# Nanobody side chains at an interface with CheY

The target is the bacterial chemotaxis protein CheY: MTRILILDDDYLVRDMLERLMRRARYDVETAEDGAQALRLHRRHPVDLVITGILTPGEKGLGTLAEFRRSDPAVKIIAISGGGRIGPLSGMRAAALSGADRTFAKPVDTALLLAAVEELSAPPRLRSISSFENTPASQGR

The starting nanobody, numbered sequentially along its chain: QVQLVESGGGLVQVGGSLRLSCVVSGSDFGLSIIGWYRQAPGKRREMVADIIGNVLPEYAGSVKGRFTISRDNAKKTSYLQMNNVKPEDTGVYYCRLDFGSGYWGQGTQVTVSS

Computed backbone of the complex, before any changes:
């Protein structure tokens, strides 16, 4: 069963994402800050992290980068608010920091669920390009 | 202030169809759970259906396959499509926005006649 860590300092956003992922039958952990998130992951590794990037200055990028540096295999979805520099700049910064997918707020729940499903699928074979979702030869 | 207004209730014959609407104002509608509940005379209020965002609807067993919940986020409106209605579907139907402590509408009466 895929284990998901939801990191957001806004309780209502965190609660709604938790309820969404549990209704989709995932195993869910939550954290309100990056330090808690990193401790939870070290203690009991998760497969996928959904993290908010908060304004101003795209808060949360440091935690995202630390996840990527300490665990190259973990999947990371970043959700960017508008902030001073707009959501596209936040999404780009998150991608450069190691996010596998980025979303702008307000989040489309169907697209988020599709991304979680795609990223939680078994790893593809090595012949893929670094920027393409090329199917592995089989799901063995 | 958050306000929920149900409409579309009325008299419907057994086997008929009816569509209820709930318009929500004063709240962010997108990442919320919105649900429909009903209360028959002399009974406790029970969940009928709810939906999180615009995905993954859930239904009470007694209405599954007959009722469909949906929402239109642009209009901040939830719909309950009631098909093949039965006498036991009679009651006051309430919508609820599950945000904070929860918000309720004032309800709309549905009466199923034979």
């Amino acid at each position: 069963m895929t284990r998901i860590l939801i990191l957001d300092d806004d309780y209502l956003v965190r609660d709604m994402l938790e309820r969404l992922m549990r209704r989709a039958r995932y195993d869910v952990e939550t954290a309100e800050d990056g330090a808690q998130a990193l401790r939870l992951h070290r203690r009991h590794p998760v497969d996928l992290v959904i993290t908010g990037i908060l304004t101003p200055g795209e808060k949360g990028l440091g935690t995202l980068a630390e996840f990527r540096r300490s665990d190259p295999a973990v999947k990371i979805i970043a959700i960017s608010g508008g902030g001073r520099i707009g959501p596209l700049s936040g999404m780009r910064a998150a991608a450069l920091s190691g996010a596998d997918r980025t979303f702008a707020k307000p989040v489309d729940t169907a697209l988020l669920l599709a991304a979680v499903e795609e990223l939680s699928a078994p790893p593809r074979l090595r012949s893929i390009s670094s920027f393409e979702n090329t199917p592995a030869s089989q799901g063995r | 202030q958050v306000q929920l207004v149900e409409s579309g209730g009325g008299l419907v014959q057994v086997g008929g169809s009816l569509r209820l609407s709930c318009v929500v104002s004063g709240s962010d509608f997108g990442l919320s759970i919105i649900g429909w509940y009903r209360q028959a005379p002399g009974k406790r209020r029970e969940m009928v259906a709810d939906i999180i965002g615009n995905v993954l609807p859930e239904y009470a067993g007694s209405v599954k396959g007959r009722f469909t919940i949906s929402r239109d986020n642009a209009k901040k409106t939830s719909y309950l499509q009631m098909n093949n209605v039965k006498p036991e579907d009679t009651g006051v139907y309430y919508c609820r926005l599950d945000f904070g402590s929860g918000y309720w509408g004032q309800g709309t009466q549905v009466t199923v006649s034979s």

All structures and changes in binding described here were computed, and none was checked by experiment.

## CDR1 and CDR3 near CheY's M16

L31V, in CDR1, made the starting design a poorer predicted binder. L31 had only grazed CheY's M16, V107 and T109, and the mutant could not be placed reliably on the target. Valine may be too short to reach this surface. The starting design remained the incumbent.

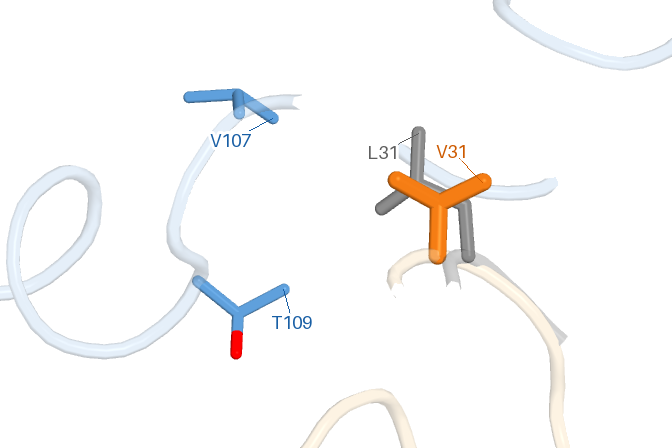
L31V near CheY's V107 and T109, with the old side chain gray, the new one orange and target residues blue. These views use one predicted model apiece and draw its polar contacts as dashes; the description keeps to bonds found in a majority of the models.

With F99Y in CDR3, predicted affinity was much higher. F99 had made no consistent contact, whereas tyrosine lay against CheY's L12 and M16. The binder's L31 also settled onto M16, and its N54 gained a backbone hydrogen bond to CheY's T109. Tyrosine's hydroxyl may favor a ring position that covers this nonpolar patch while leaving the polar tip in water. This mutant became the incumbent.

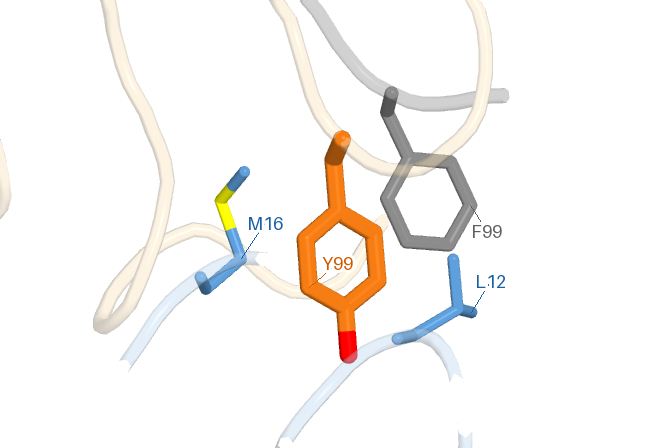
F99Y with CheY's L12 and M16.

## CDR2 along the helices

I51E/I52V greatly weakened the modelled interaction. In CDR2, I51 had just brushed CheY's R23, while I52 rested against R19, L20 and R23. The mutant had no dependable docking arrangement. Adding a charge at 51 or trimming the hydrophobic contact at 52 could each be responsible, and the pair was dropped.

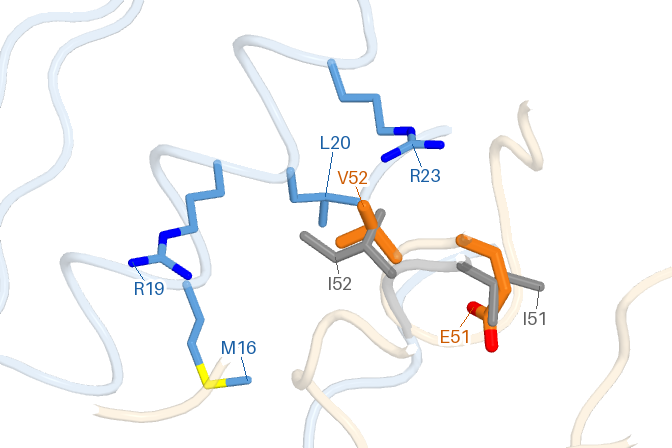
I51E/I52V with CheY's M16, R19, L20 and R23.

L56W/D98I gave a far poorer predicted binder. L56 in CDR2 had nestled against CheY's R23, A24 and L113, with its backbone hydrogen-bonded to R23, and D98 in CDR3 had formed a salt bridge with R19. The pair added bulk at one site and removed a charge at the other. With the mutant's position uncertain, the blame could not be divided, and neither swap was kept.

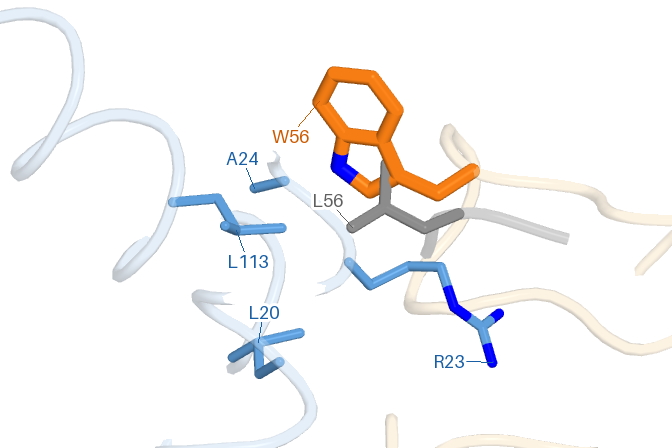
L56W with CheY's L20, R23, A24 and L113.

For I52L, predicted affinity was much lower. The fit of I52 against CheY's R19, L20 and R23 gave way to an unresolved binding mode. Leucine has the same size and similar hydrophobicity but branches farther from the backbone, so this site probably selects for shape. I52 stayed.

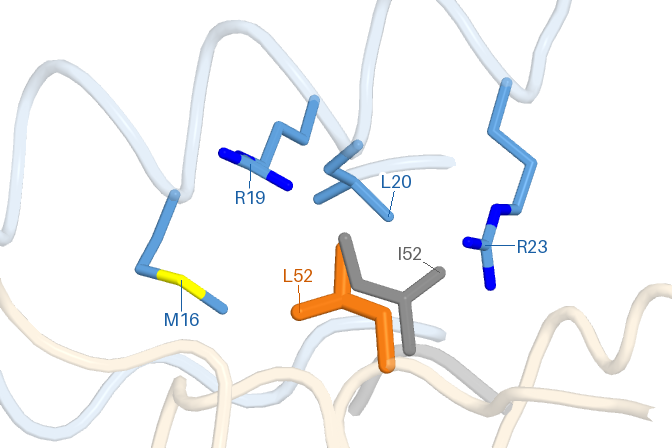
I52L with CheY's M16, R19, L20 and R23.

The CDR2 pair N54Y/V55L left the modelled interaction far weaker. N54 had hydrogen-bonded to CheY's T109 through both side chain and backbone, and V55 had sat against T109, A110 and L113. No trustworthy complex emerged. Both replacements are larger and might crowd this helix, though their effects were not separated. The incumbent stood.

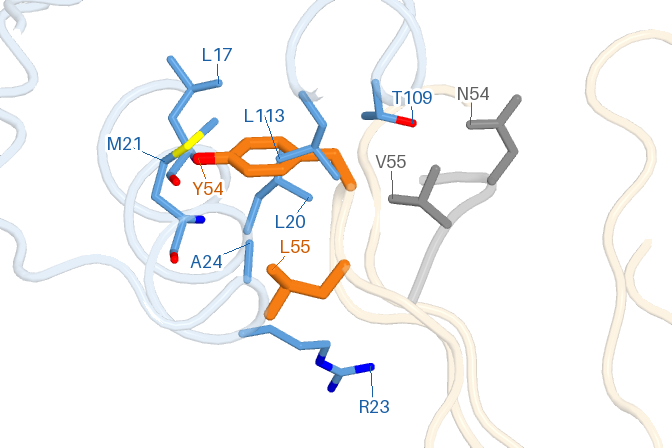
N54Y/V55L laid onto the earlier design's pose, with CheY residues including L20, T109 and L113.

E58R, at the end of CDR2, produced a better predicted binder. E58 had lain against CheY's R23 and formed a salt bridge with it. Arginine stayed in contact but put a positive charge beside another. Arginine side chains can stack despite their charge, but these contacts do not really explain the gain. E58R joined F99Y in the incumbent.

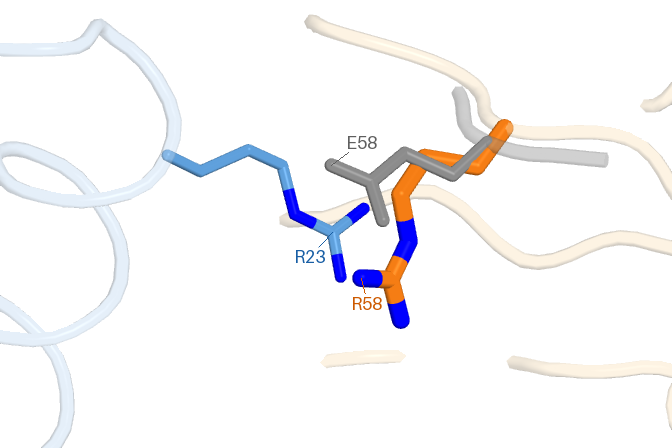
E58R beside CheY's R23.

Predicted affinity dropped sharply with N54D/R58K. In the incumbent, N54 had side-chain and backbone hydrogen bonds to CheY's T109 and also bonded to the backbone of A110. Aspartate retained only its side-chain bond to T109, while K58 still leaned on R23. The thinner network at 54 is a plausible cause, but the lysine may have contributed. Both swaps were discarded.

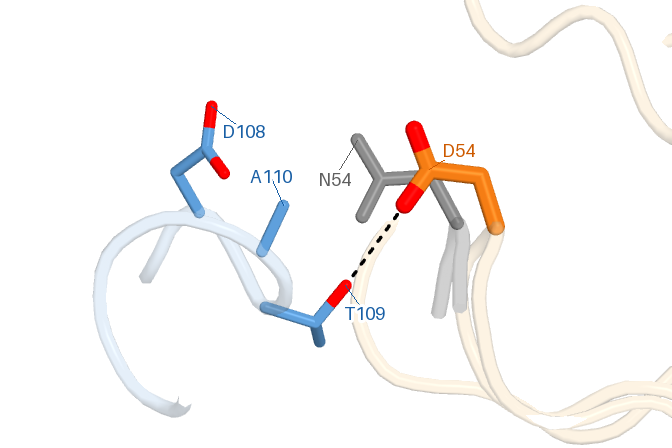
N54D with CheY's D108, T109 and A110.

L56W on its own was a much poorer predicted binder than the incumbent. Where leucine had fitted against CheY's R23, A24 and L113, tryptophan yielded no reliable placement, perhaps because its broad ring does not fit between the helices. This swap could therefore have accounted for the earlier L56W/D98I result, leaving the effect of D98I unknown. Leucine was retained.

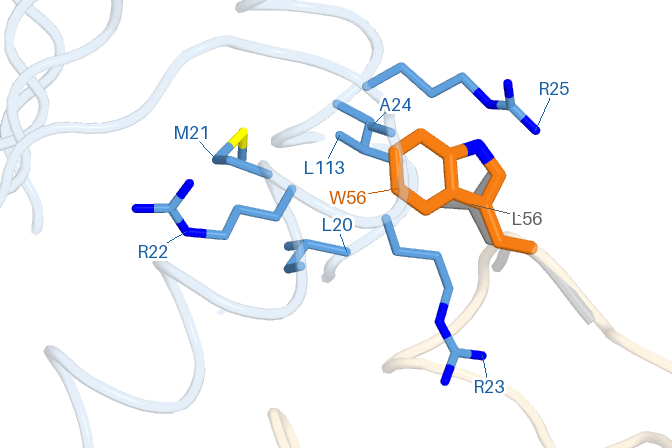
L56W laid onto the earlier design's pose, with CheY residues including R23, A24 and L113.

I51T made the modelled interaction much weaker. Both isoleucine and threonine only skimmed CheY's R23, so the contacts offer no explanation. This position usually faces into a nanobody's core, and a polar residue there might unsettle CDR2, which would also fit the mutant containing I51E. The incumbent kept I51.

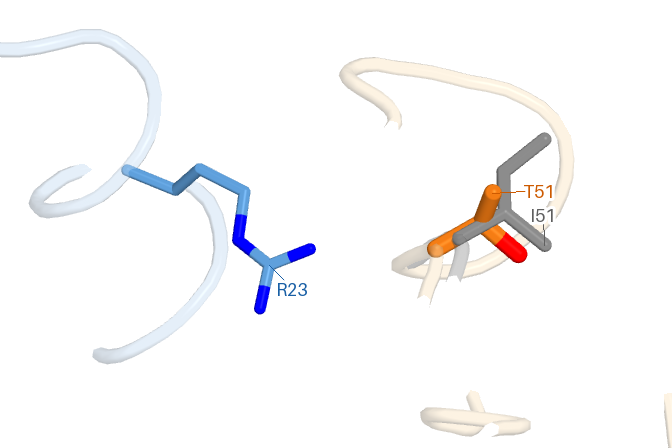
I51T near CheY's R23.

With L56Q, predicted affinity was far lower and the binding geometry was uncertain. Glutamine could in principle keep the backbone hydrogen bond to CheY's R23, but its amide is a poor substitute for leucine against A24 and L113. Together with the tryptophan result, this suggests a need for a medium-sized hydrophobic side chain. The swap was rejected.

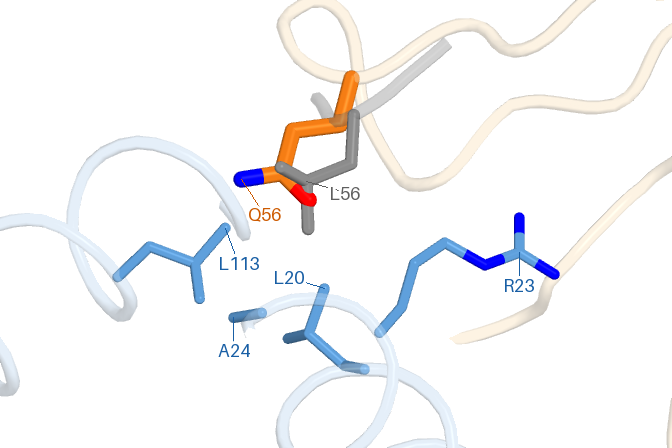
L56Q with CheY's L20, R23, A24 and L113.

## Around CheY's M16, R19 and T109

I33F, in CDR1, resulted in a far poorer predicted binder. I33 had rested on CheY's M16, and the mutant found no convincing position on the target. Phenylalanine is also hydrophobic, so the likelier problem was accommodating a larger, rigid ring. I33 remained.

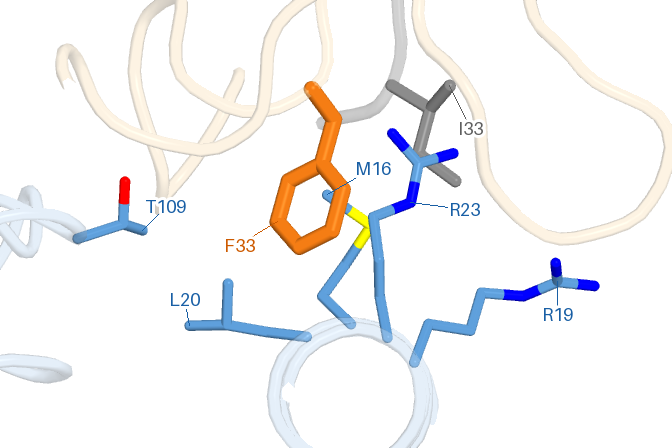
I33F with CheY's M16, R19, L20, R23 and T109.

The modelled interaction became much weaker with D50E/D98E. In CDR2, E50 preserved the salt bridge that D50 had made with CheY's R23. In CDR3, D98 had by now only slight contact with M16 and R19, and the longer E98 formed a salt bridge with R19. These favorable-looking contacts do not account for the loss. The pair was not carried forward.

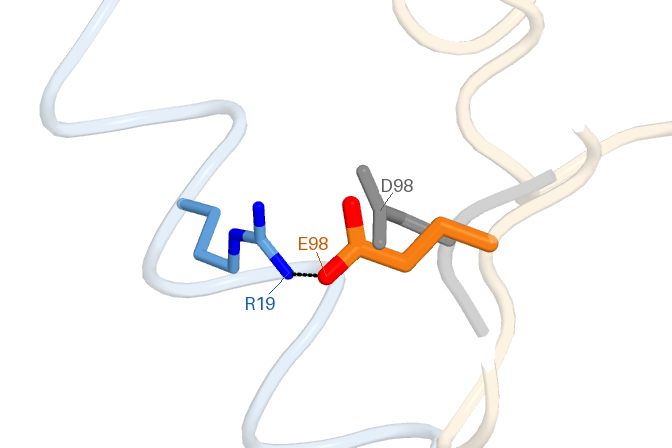
D98E beside CheY's R19.

L31I/N54H lowered predicted affinity substantially. L31 had touched CheY's M16 and L17, whereas isoleucine touched M16 and T109. H54 kept a side-chain hydrogen bond to T109 but lost the backbone bond and the link to A110. The binder's I33 also came away from M16. Either swap could have disturbed the seating of the loops, and the incumbent was unchanged.

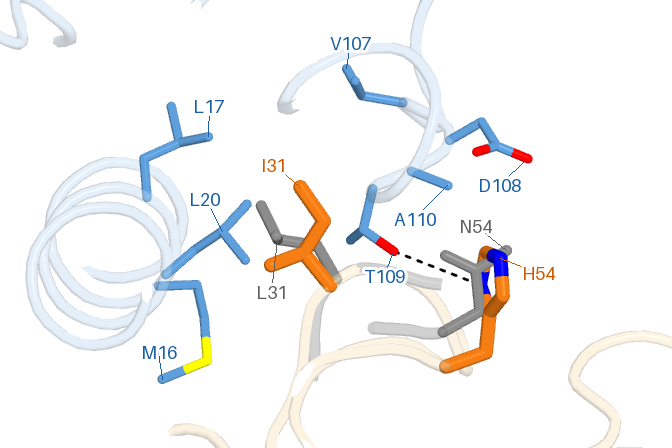
L31I/N54H with CheY residues including M16, L17, T109 and A110.

D28N, in CDR1, left predicted affinity about the same. Neither residue made lasting contact with CheY, which probably explains why removing the charge mattered so little. The swap was not adopted.

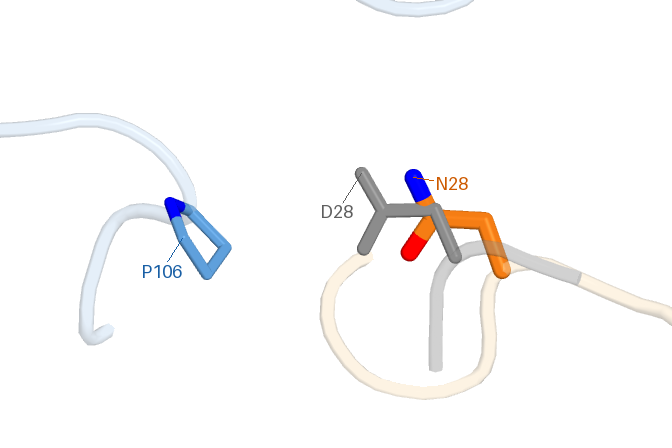
D28N with CheY's P106.

N54I was a much poorer predicted binder, and its placement on CheY was doubtful. Isoleucine's side chain cannot make the hydrogen bonds that asparagine had made to the target's T109 and A110. The earlier aspartate and histidine mutants, though each carried a second swap, hint that polarity alone is not enough and that the amide's geometry matters. N54 stayed.

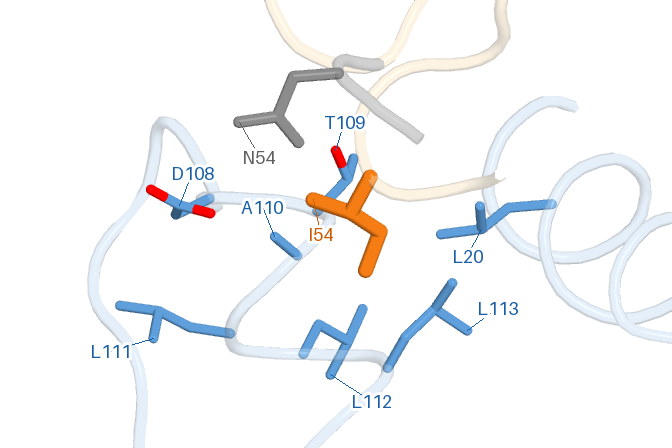
N54I laid onto the earlier design's pose, with CheY residues including D108, T109 and A110.

G30T/D98E strengthened the modelled interaction. G30 in CDR1 had made no stable contact, while threonine reached CheY's loop residue P106. E98 again bridged to R19, and the binder's L31 added contact with CheY's V13. Both swaps plausibly extended the interface, so neither can take sole credit. The result does point to D50E as the likelier problem in D50E/D98E. This mutant became the incumbent.

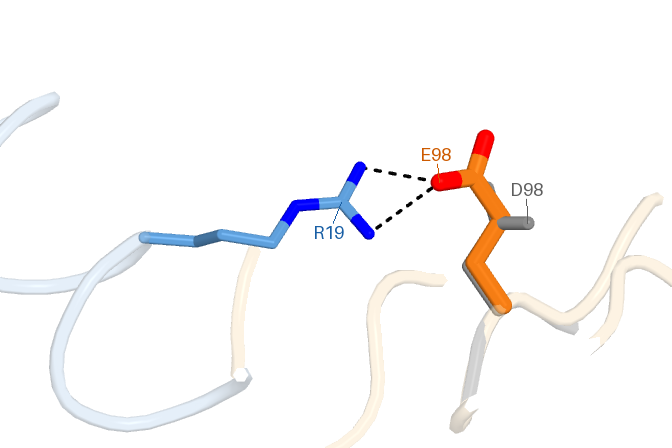
D98E with CheY's R19.

## The interface as a whole

The best design carried G30T/E58R/D98E/F99Y. It was a far better predicted binder than the start, and its interface was modelled with confidence.

Its sequence: QVQLVESGGGLVQVGGSLRLSCVVSGSDFTLSIIGWYRQAPGKRREMVADIIGNVLPRYAGSVKGRFTISRDNAKKTSYLQMNNVKPEDTGVYYCRLEYGSGYWGQGTQVTVSS

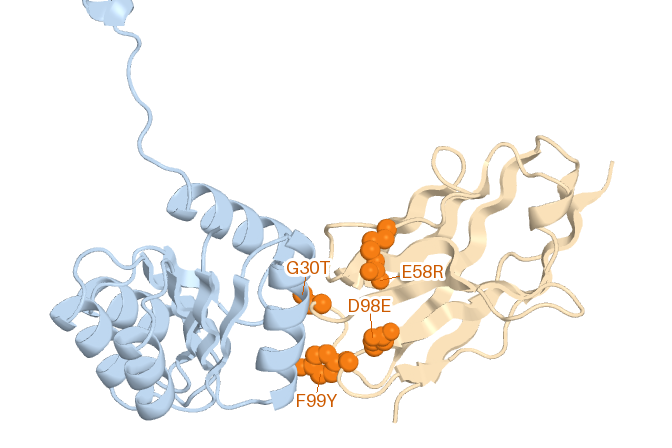
The final complex, with CheY pale blue, the nanobody pale orange and the side chains that differ from the start as orange spheres.

The predictions favor closely fitting hydrophobic side chains over CheY's helices. In CDR2, that means I52 against the target's R19, L20 and R23, V55 against T109, A110 and L113, and L56 against R23, A24 and L113. Around CheY's M16, they favor the binder's L31, I33 and especially Y99, with T30 reaching P106 at the edge.

Among the polar positions, the favored binder residues are D50 opposite CheY's R23, E98 opposite R19, and asparagine at 54 beside T109, although the final model retained only that residue's backbone hydrogen bond. Arginine outperformed glutamate at 58 in the predictions, for reasons that remain unclear.

The predictions argue against shortening the binder's L31, putting bulky rings at 33 or 56, making 51 or 56 polar, and replacing N54. Even a conservative swap deserves caution at 52, and probably at 50. The modelled gains came from mutants that added contacts at the margins or changed position 58 while leaving the middle of CDR2 intact.